Substitutions in a nanobody directed at a putative quinol monooxygenase

The target was a putative quinol monooxygenase from Microbacteriaceae, possibly a single domain of it.

Target sequence: MTYLLINKLTTQPGKRDEVTQILLTSGAAFDDQEACLMSLVSHDTNEDDVVWVQDVWTDRAAHERAMADPRMQEYVRAAIPLLAGMPEQHEIVVAGGKIPFDLG

Starting nanobody, numbered sequentially along the chain: DVQLQESGGGSVQAGGSLTLSCTASGLSNLEVDFGWYRQAPGKERELIATILSDGTTHYKDSVQGRFIITRDNTGDNTKSTVTLQMNRLKPEDTAVYYCNTINPRYFQITWGQGTRVTVSS

Backbone model:
Amino acid sequence: MTYLLINKLTTQPGKRDEVTQILLTSGAAFDDQEACLMSLVSHDTNEDDVVWVQDVWTDRAAHERAMADPRMQEYVRAAIPLLAGMPEQHEIVVAGGKIPFDLG
Amino acid sequence: DVQLQESGGGSVQAGGSLTLSCTASGLSNLEVDFGWYRQAPGKERELIATILSDGTTHYKDSVQGRFIITRDNTGDNTKSTVTLQMNRLKPEDTAVYYCNTINPRYFQITWGQGTRVTVSS
């Protein structure tokens, strides 16, 4: 089953760009992982301290292996002190959709 | 849900020692890290010690050699306890001390409420 993971991260004041860079760098380190079909880091348009992370995985086990990787955990550990609270996390199964479009 | 209970704060004369304790309960597994942070009046919260799930420790230079973080095997897979032994305390160690747990596999963070440490001259 294809899984979409949605994470809402609230950062400490003034830390959104730093958190964003950590998240983008970790994504680039795993660019050749075919089980990750999409990974997006987005800034909330209304809340200056909010970052959204959306990942699509071919299966849950692939995501669990990626998150167990010590290199990924090092990025997560770097980001966590910059957050204001717990991430809001949602795991959902993709039922279908249209072909992805290019991000301009 | 993960819950943290901190204890051991108080007042001590410079040169003295205190032991802080932090018990996490409601864990989904023991693959969590613990961190100790402190926040002095008028200053930013700072990370001072960590212990990873594999036992690896890291200390901020200002506490290296004086503070010791240890992790106890406790109970079942839903609880873990960490201590911070603080030796040779200085007035500049005065702060509110917070523990947290991090499950980096699931990007989960829980913070404690804090415990106050006061070191008198």

All structures and binding outcomes were computed, and none was measured.

The first variant carried H58R in CDR2, where the histidine had no steady target contact. Predicted affinity improved over the starting design. R58 formed a salt bridge with target E74, which probably explained the gain, since arginine is longer than histidine and reliably positive. This variant became the baseline.

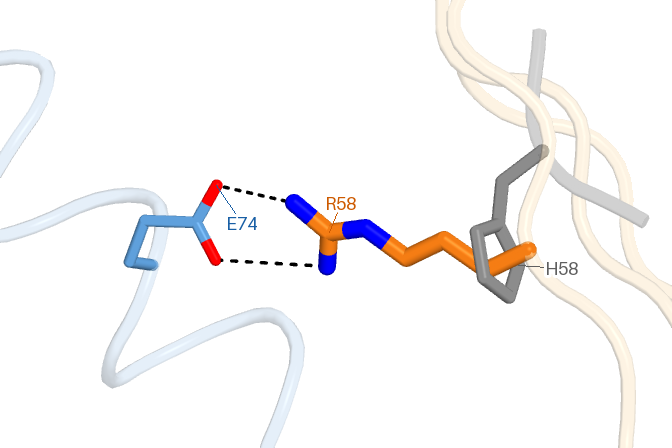
H58R beside target E74, with the old side chain gray, the new one orange and target residues blue. Each close-up shows one of several predicted models, with close polar atoms joined by dashes; the description keeps to bonds found in a majority of the models.

Next came R105A in CDR3, where the arginine lay against target A68. Binding dropped, per the model, and the variant could not be placed with confidence. The long side chain may have helped seat the loop in this background. The baseline stood.

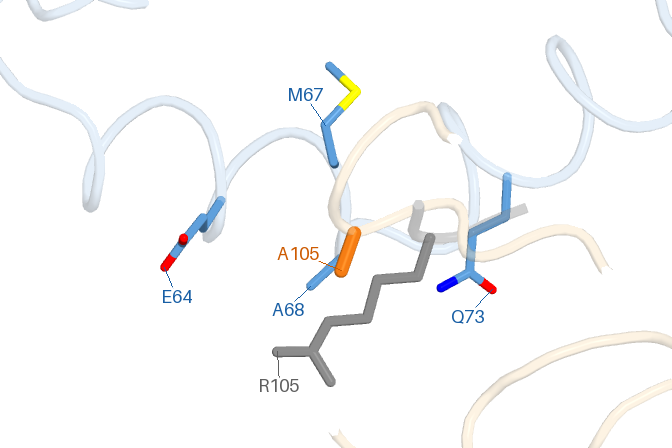
R105A with target E64, M67, A68 and Q73.

S28T in CDR1 was combined with Y106R and I109P in CDR3. Of the old residues, only I109 touched the target steadily, at I80. The modelled interaction was stronger than the baseline's. P109 met target I80 and P87, and R106 made a backbone hydrogen bond to target Q89, while T28 stayed out of contact. In the framework, R45 hydrogen-bonded to the backbone of target L83, and L47 reached target P81. These additions apparently outweighed binder P104 losing target V76 and R77, and binder R106 and R58 sitting near the like charges of target R60 and R77, respectively. No substitution could be credited alone, and all three were carried forward.

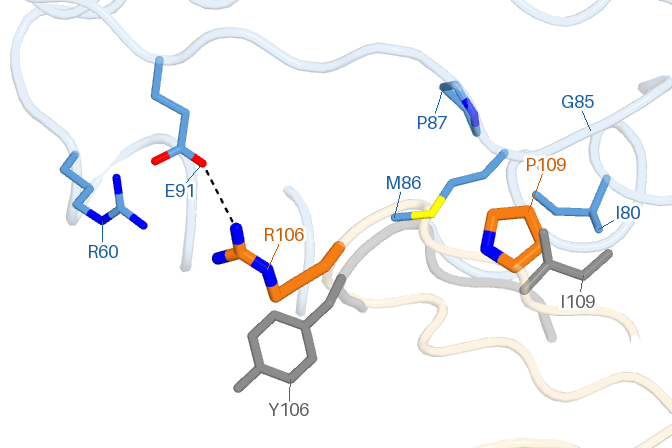
I109P and Y106R with target R60, I80, M86 and P87.

I102V was paired with R105A in CDR3, where I102 rested on target I80 and R105 on target A68. Predicted binding after the pair improved. V102 kept the I80 contact, A105 only grazed target M67 and Q73, and binder R106 no longer sat close to target R60. Relief of that repulsion may have helped. Since R105A alone had scored worse earlier, its effect seemed to depend on the surrounding sequence. Both substitutions entered the baseline.

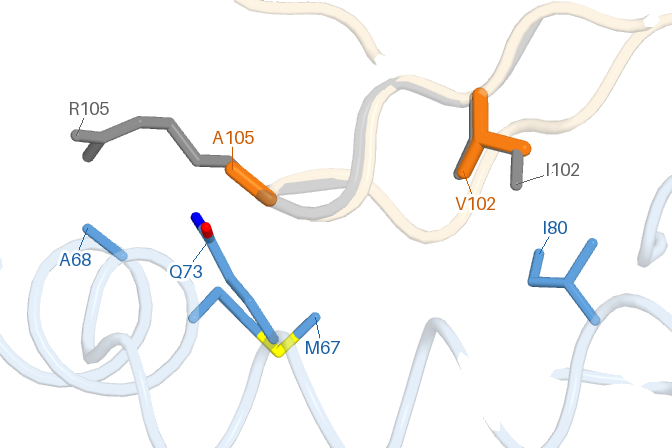
R105A and I102V with target M67, A68, Q73 and I80.

The next variant combined L52I, A105L and F107N. L52, in CDR2, lay along target R77, and A105 brushed target M67 and Q73. F107, in CDR3, sat among target L9, V76, A79, I80, L83 and P87. Computed affinity decreased relative to the baseline, which was kept. The binder adopted a different pose, with I52 out of contact. L105 met target L23, V76 and A79 and made a backbone hydrogen bond to N7. N107 touched target L5 and Q89 and hydrogen-bonded to the backbone of I6 and H90. A small polar amide probably could not replace the phenyl ring in its hydrophobic pocket, though the other substitutions may have contributed.

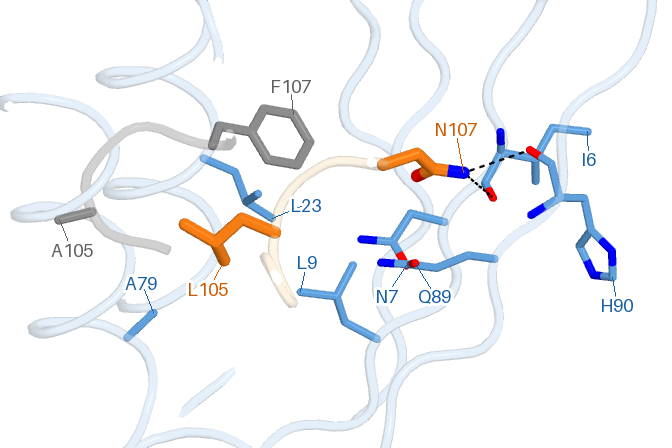
F107N and A105L with target I6, N7, L9, L23, A79, Q89 and H90, the old binder laid onto the new pose.

D33R in CDR1 and P104N in CDR3 replaced a salt bridge partner of target R77 and a proline touching target Q73. Predicted affinity worsened sharply, and no reliable pose emerged. Arginine at 33 would face a like charge, and losing the proline may have loosened the loop. Neither was kept.

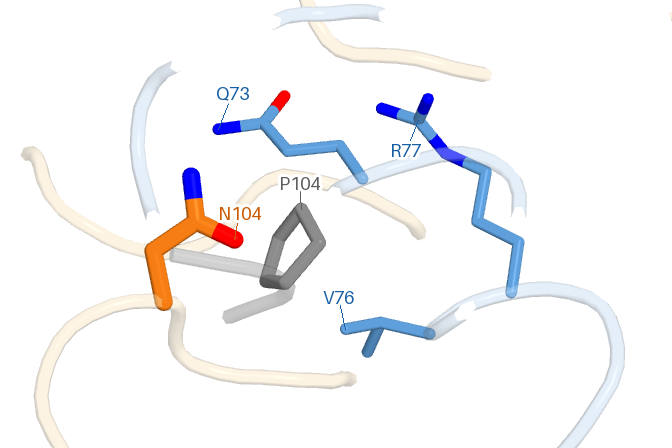
P104N with target Q73, V76 and R77, the variant laid onto the earlier pose.

R58K, F107D and P109I were tried together. R58 paired with target E74 while lying near R77, F107 filled the hydrophobic pocket, and P109 contacted target I80, M86 and P87. Binding fell steeply, per the model, leaving the pose uncertain and the baseline unchanged. The likeliest cause was the cost of burying aspartate among nonpolar side chains, as lysine kept the charge at 58 and isoleucine had occupied 109 before.

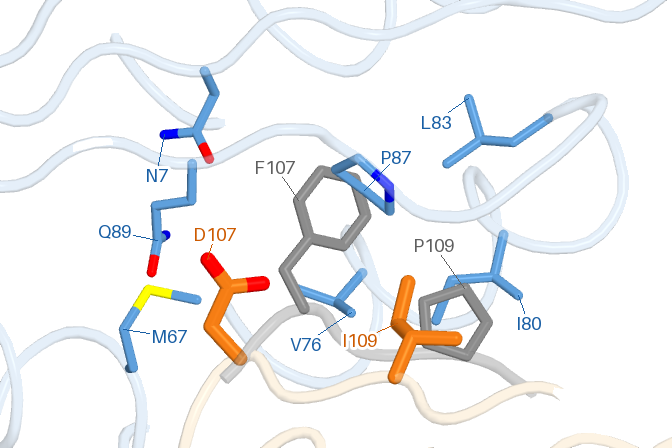
F107D and P109I with target V76, I80, L83, P87 and Q89.

A105L was then paired with Q108Y in CDR3. A105 had only slight contact with target M67 and Q73, while Q108 leaned on target M86 and hydrogen-bonded to Q89. The predicted interaction was far weaker than the baseline's, with no dependable pose. Tyrosine may have disrupted the glutamine's hydrogen bond, or branched leucine may have fitted poorly. Both were dropped.

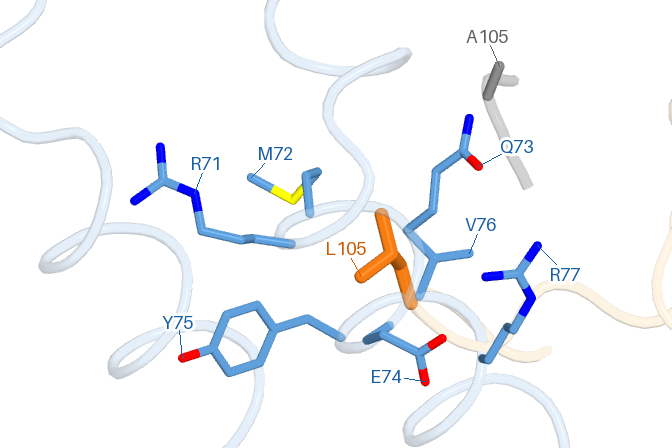
A105L with target residues R71 through R77, the variant laid onto the earlier pose.

F34M in CDR1 and T57L in CDR2 changed residues with no steady target contact. Modelled binding after the pair improved. Neither new side chain engaged the target, although binder P104 regained target R77. The contacts did not clearly explain the gain, which may have come indirectly through loop positioning. This variant became the baseline.

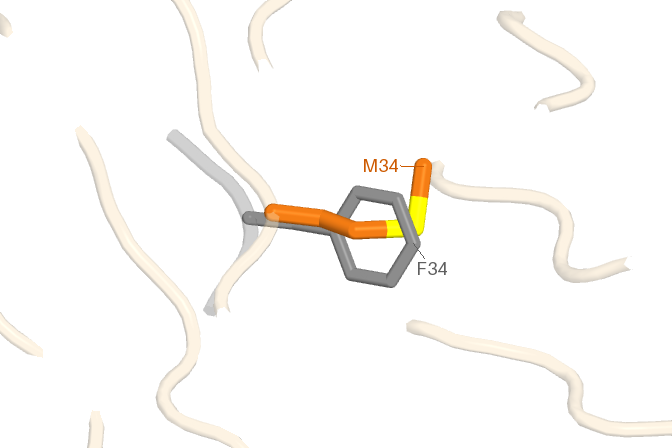
F34M, with no target residue close enough to draw.

R106M and P109R followed. The backbone of R106 bonded to target Q89, and P109 nestled against target I80, M86 and P87. Predicted affinity decreased greatly against the baseline. The pose shifted, M106 made no steady contact, and R109 retained only I80. Binder P104 picked up target V76, but framework Y37, E44 and R45 lost target P81, K15 and L83, respectively. A long, charged side chain at 109 probably suited this nonpolar patch poorly, though it was not tested alone. The pair was discarded.

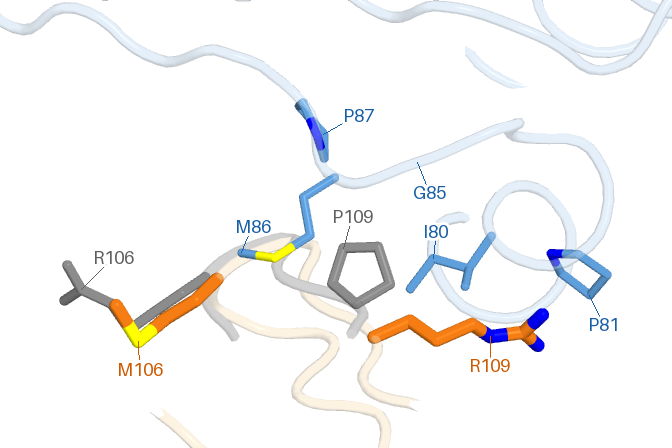
P109R and R106M with target I80, P81, G85, M86 and P87.

V32Y altered a CDR1 residue with no steady hold on the target. Computed affinity worsened. Y32 made no steady contact either, and binder Q108 lost its hydrogen bond to target Q89. The larger ring may have disturbed CDR3 indirectly. Valine was retained.

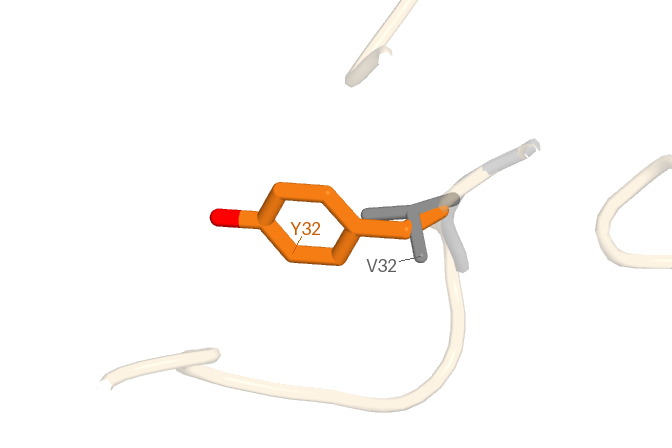
V32Y, with no target residue close enough to draw.

L52F was tried with F107V. L52 lay against target R77, and F107 both filled its pocket and made a backbone hydrogen bond to target Q89. Binding dropped heavily, per the model, and the complex had no trustworthy pose. Valine is hydrophobic but was probably too small for the pocket, and the extra bulk at 52 may have added to the loss. The baseline stood.

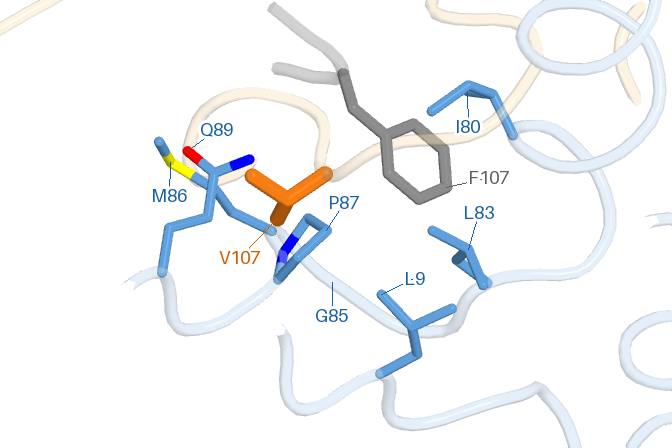
F107V with target L9, I80, L83, P87 and Q89, the variant laid onto the earlier pose.

N29G and E31K, at CDR1 positions without steady contacts, accompanied P109L, where the proline met target I80, M86 and P87. The modelled interaction was weaker than the baseline's. L109 kept those partners, G29 and K31 found none, and binder P104 gained target V76. However, binder F107 lost target A79, Q108 lost its bond to target Q89, and framework W111 lost target I80. Proline's rigidity may have been holding its neighbours in place, though the CDR1 changes could not be excluded. None was carried forward.

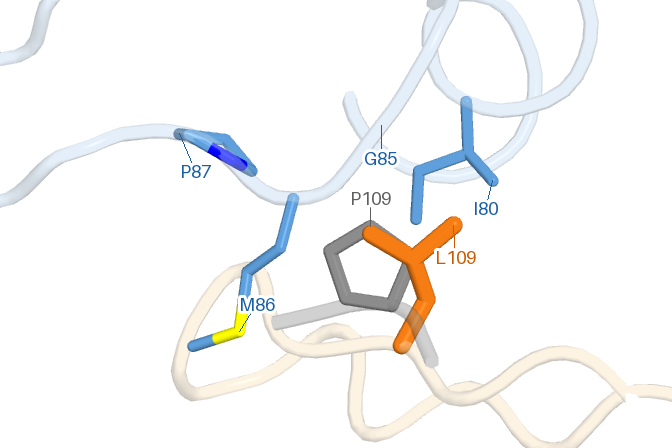
P109L with target I80, G85, M86 and P87.

L52Y and R58L replaced the CDR2 residues touching target R77 and E74, respectively. Predicted binding after the pair was much reduced. Y52 still lay against R77, but L58 had no steady contact. Loss of the salt bridge was the likely main cause, consistent with the gain from H58R alone. The baseline was kept.

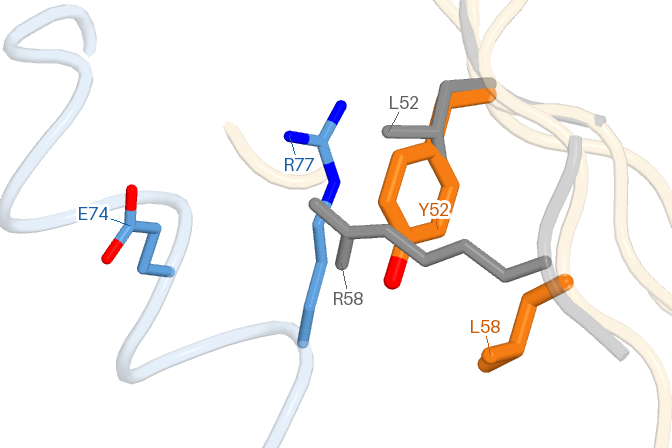
L52Y and R58L with target E74 and R77.

F107D was combined with Q108R. F107 occupied the pocket, Q108 touched target M86, and both hydrogen-bonded to target Q89. Computed affinity decreased severely relative to the baseline, and the binder could not be confidently positioned. Adjacent charges probably suited this largely nonpolar surface badly. Neither was retained.

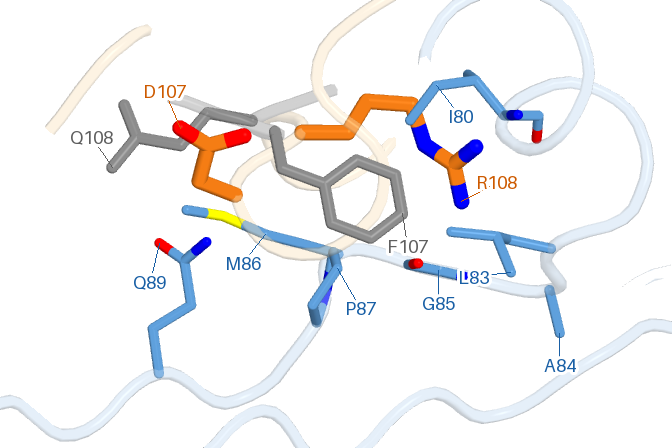
F107D and Q108R with target I80, L83, M86, P87 and Q89, the variant laid onto the earlier pose.

L52Q and A105M changed the leucine beside target R77 and the alanine grazing target M67 and Q73. Predicted affinity worsened. Q52 still touched R77 and M105 reached target A68, but binder P104 lost R77. The added contact may not have compensated for poorer nonpolar packing around that arginine. The baseline stayed.

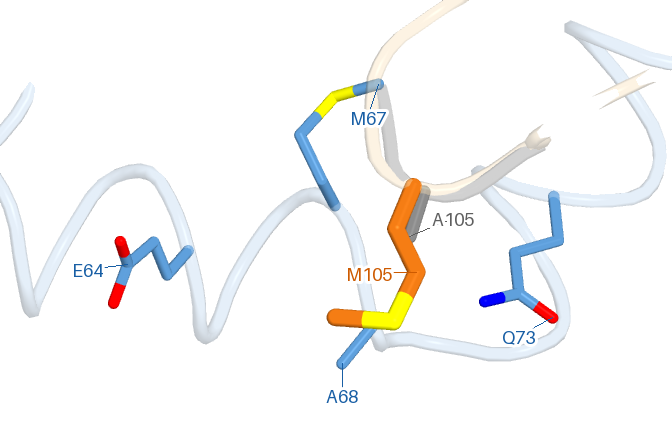
A105M with target E64, M67, A68 and Q73.

The best design was therefore the baseline reached with F34M and T57L, which also carried S28T, H58R, I102V, R105A, Y106R and I109P. Its predicted binding was far better than the starting design's, and its modelled interface was confident.

Final sequence: DVQLQESGGGSVQAGGSLTLSCTASGLTNLEVDMGWYRQAPGKERELIATILSDGTLRYKDSVQGRFIITRDNTGDNTKSTVTLQMNRLKPEDTAVYYCNTVNPARFQPTWGQGTRVTVSS

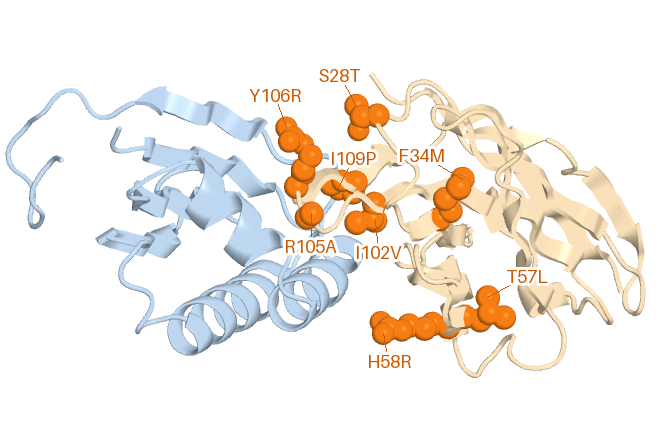
The final complex, with the target pale blue, the binder pale orange and side chains differing from the start as orange spheres.

For this target, the predictions favored a large aromatic side chain at binder 107, filling the pocket of target L9, V76, A79, I80, L83 and P87. They favored compact nonpolar residues nearby, with V102 and P109 against target I80 and P104 against target Q73 and R77. Target Q89 took hydrogen bonds from binder Q108 and the backbone of 106 and 107. The charged helix face suited an acid at binder 33 and leucine at 52 for target R77, and arginine at 58 for target E74. The framework completed the interface, with Y37 and L47 on target P81, E44 paired with target K15, R45 bonded to the backbone of target L83, and W111 on target I80 and G85.

The predictions disfavored variants with small, polar or charged residues at binder 107, a broken salt bridge at 33 or 58, tyrosine at 32, or replacements of L52, Q108 or P109. Position 105 depended on context, with alanine in the best design. Most of these substitutions were tested in combination, so their individual costs remained inferred.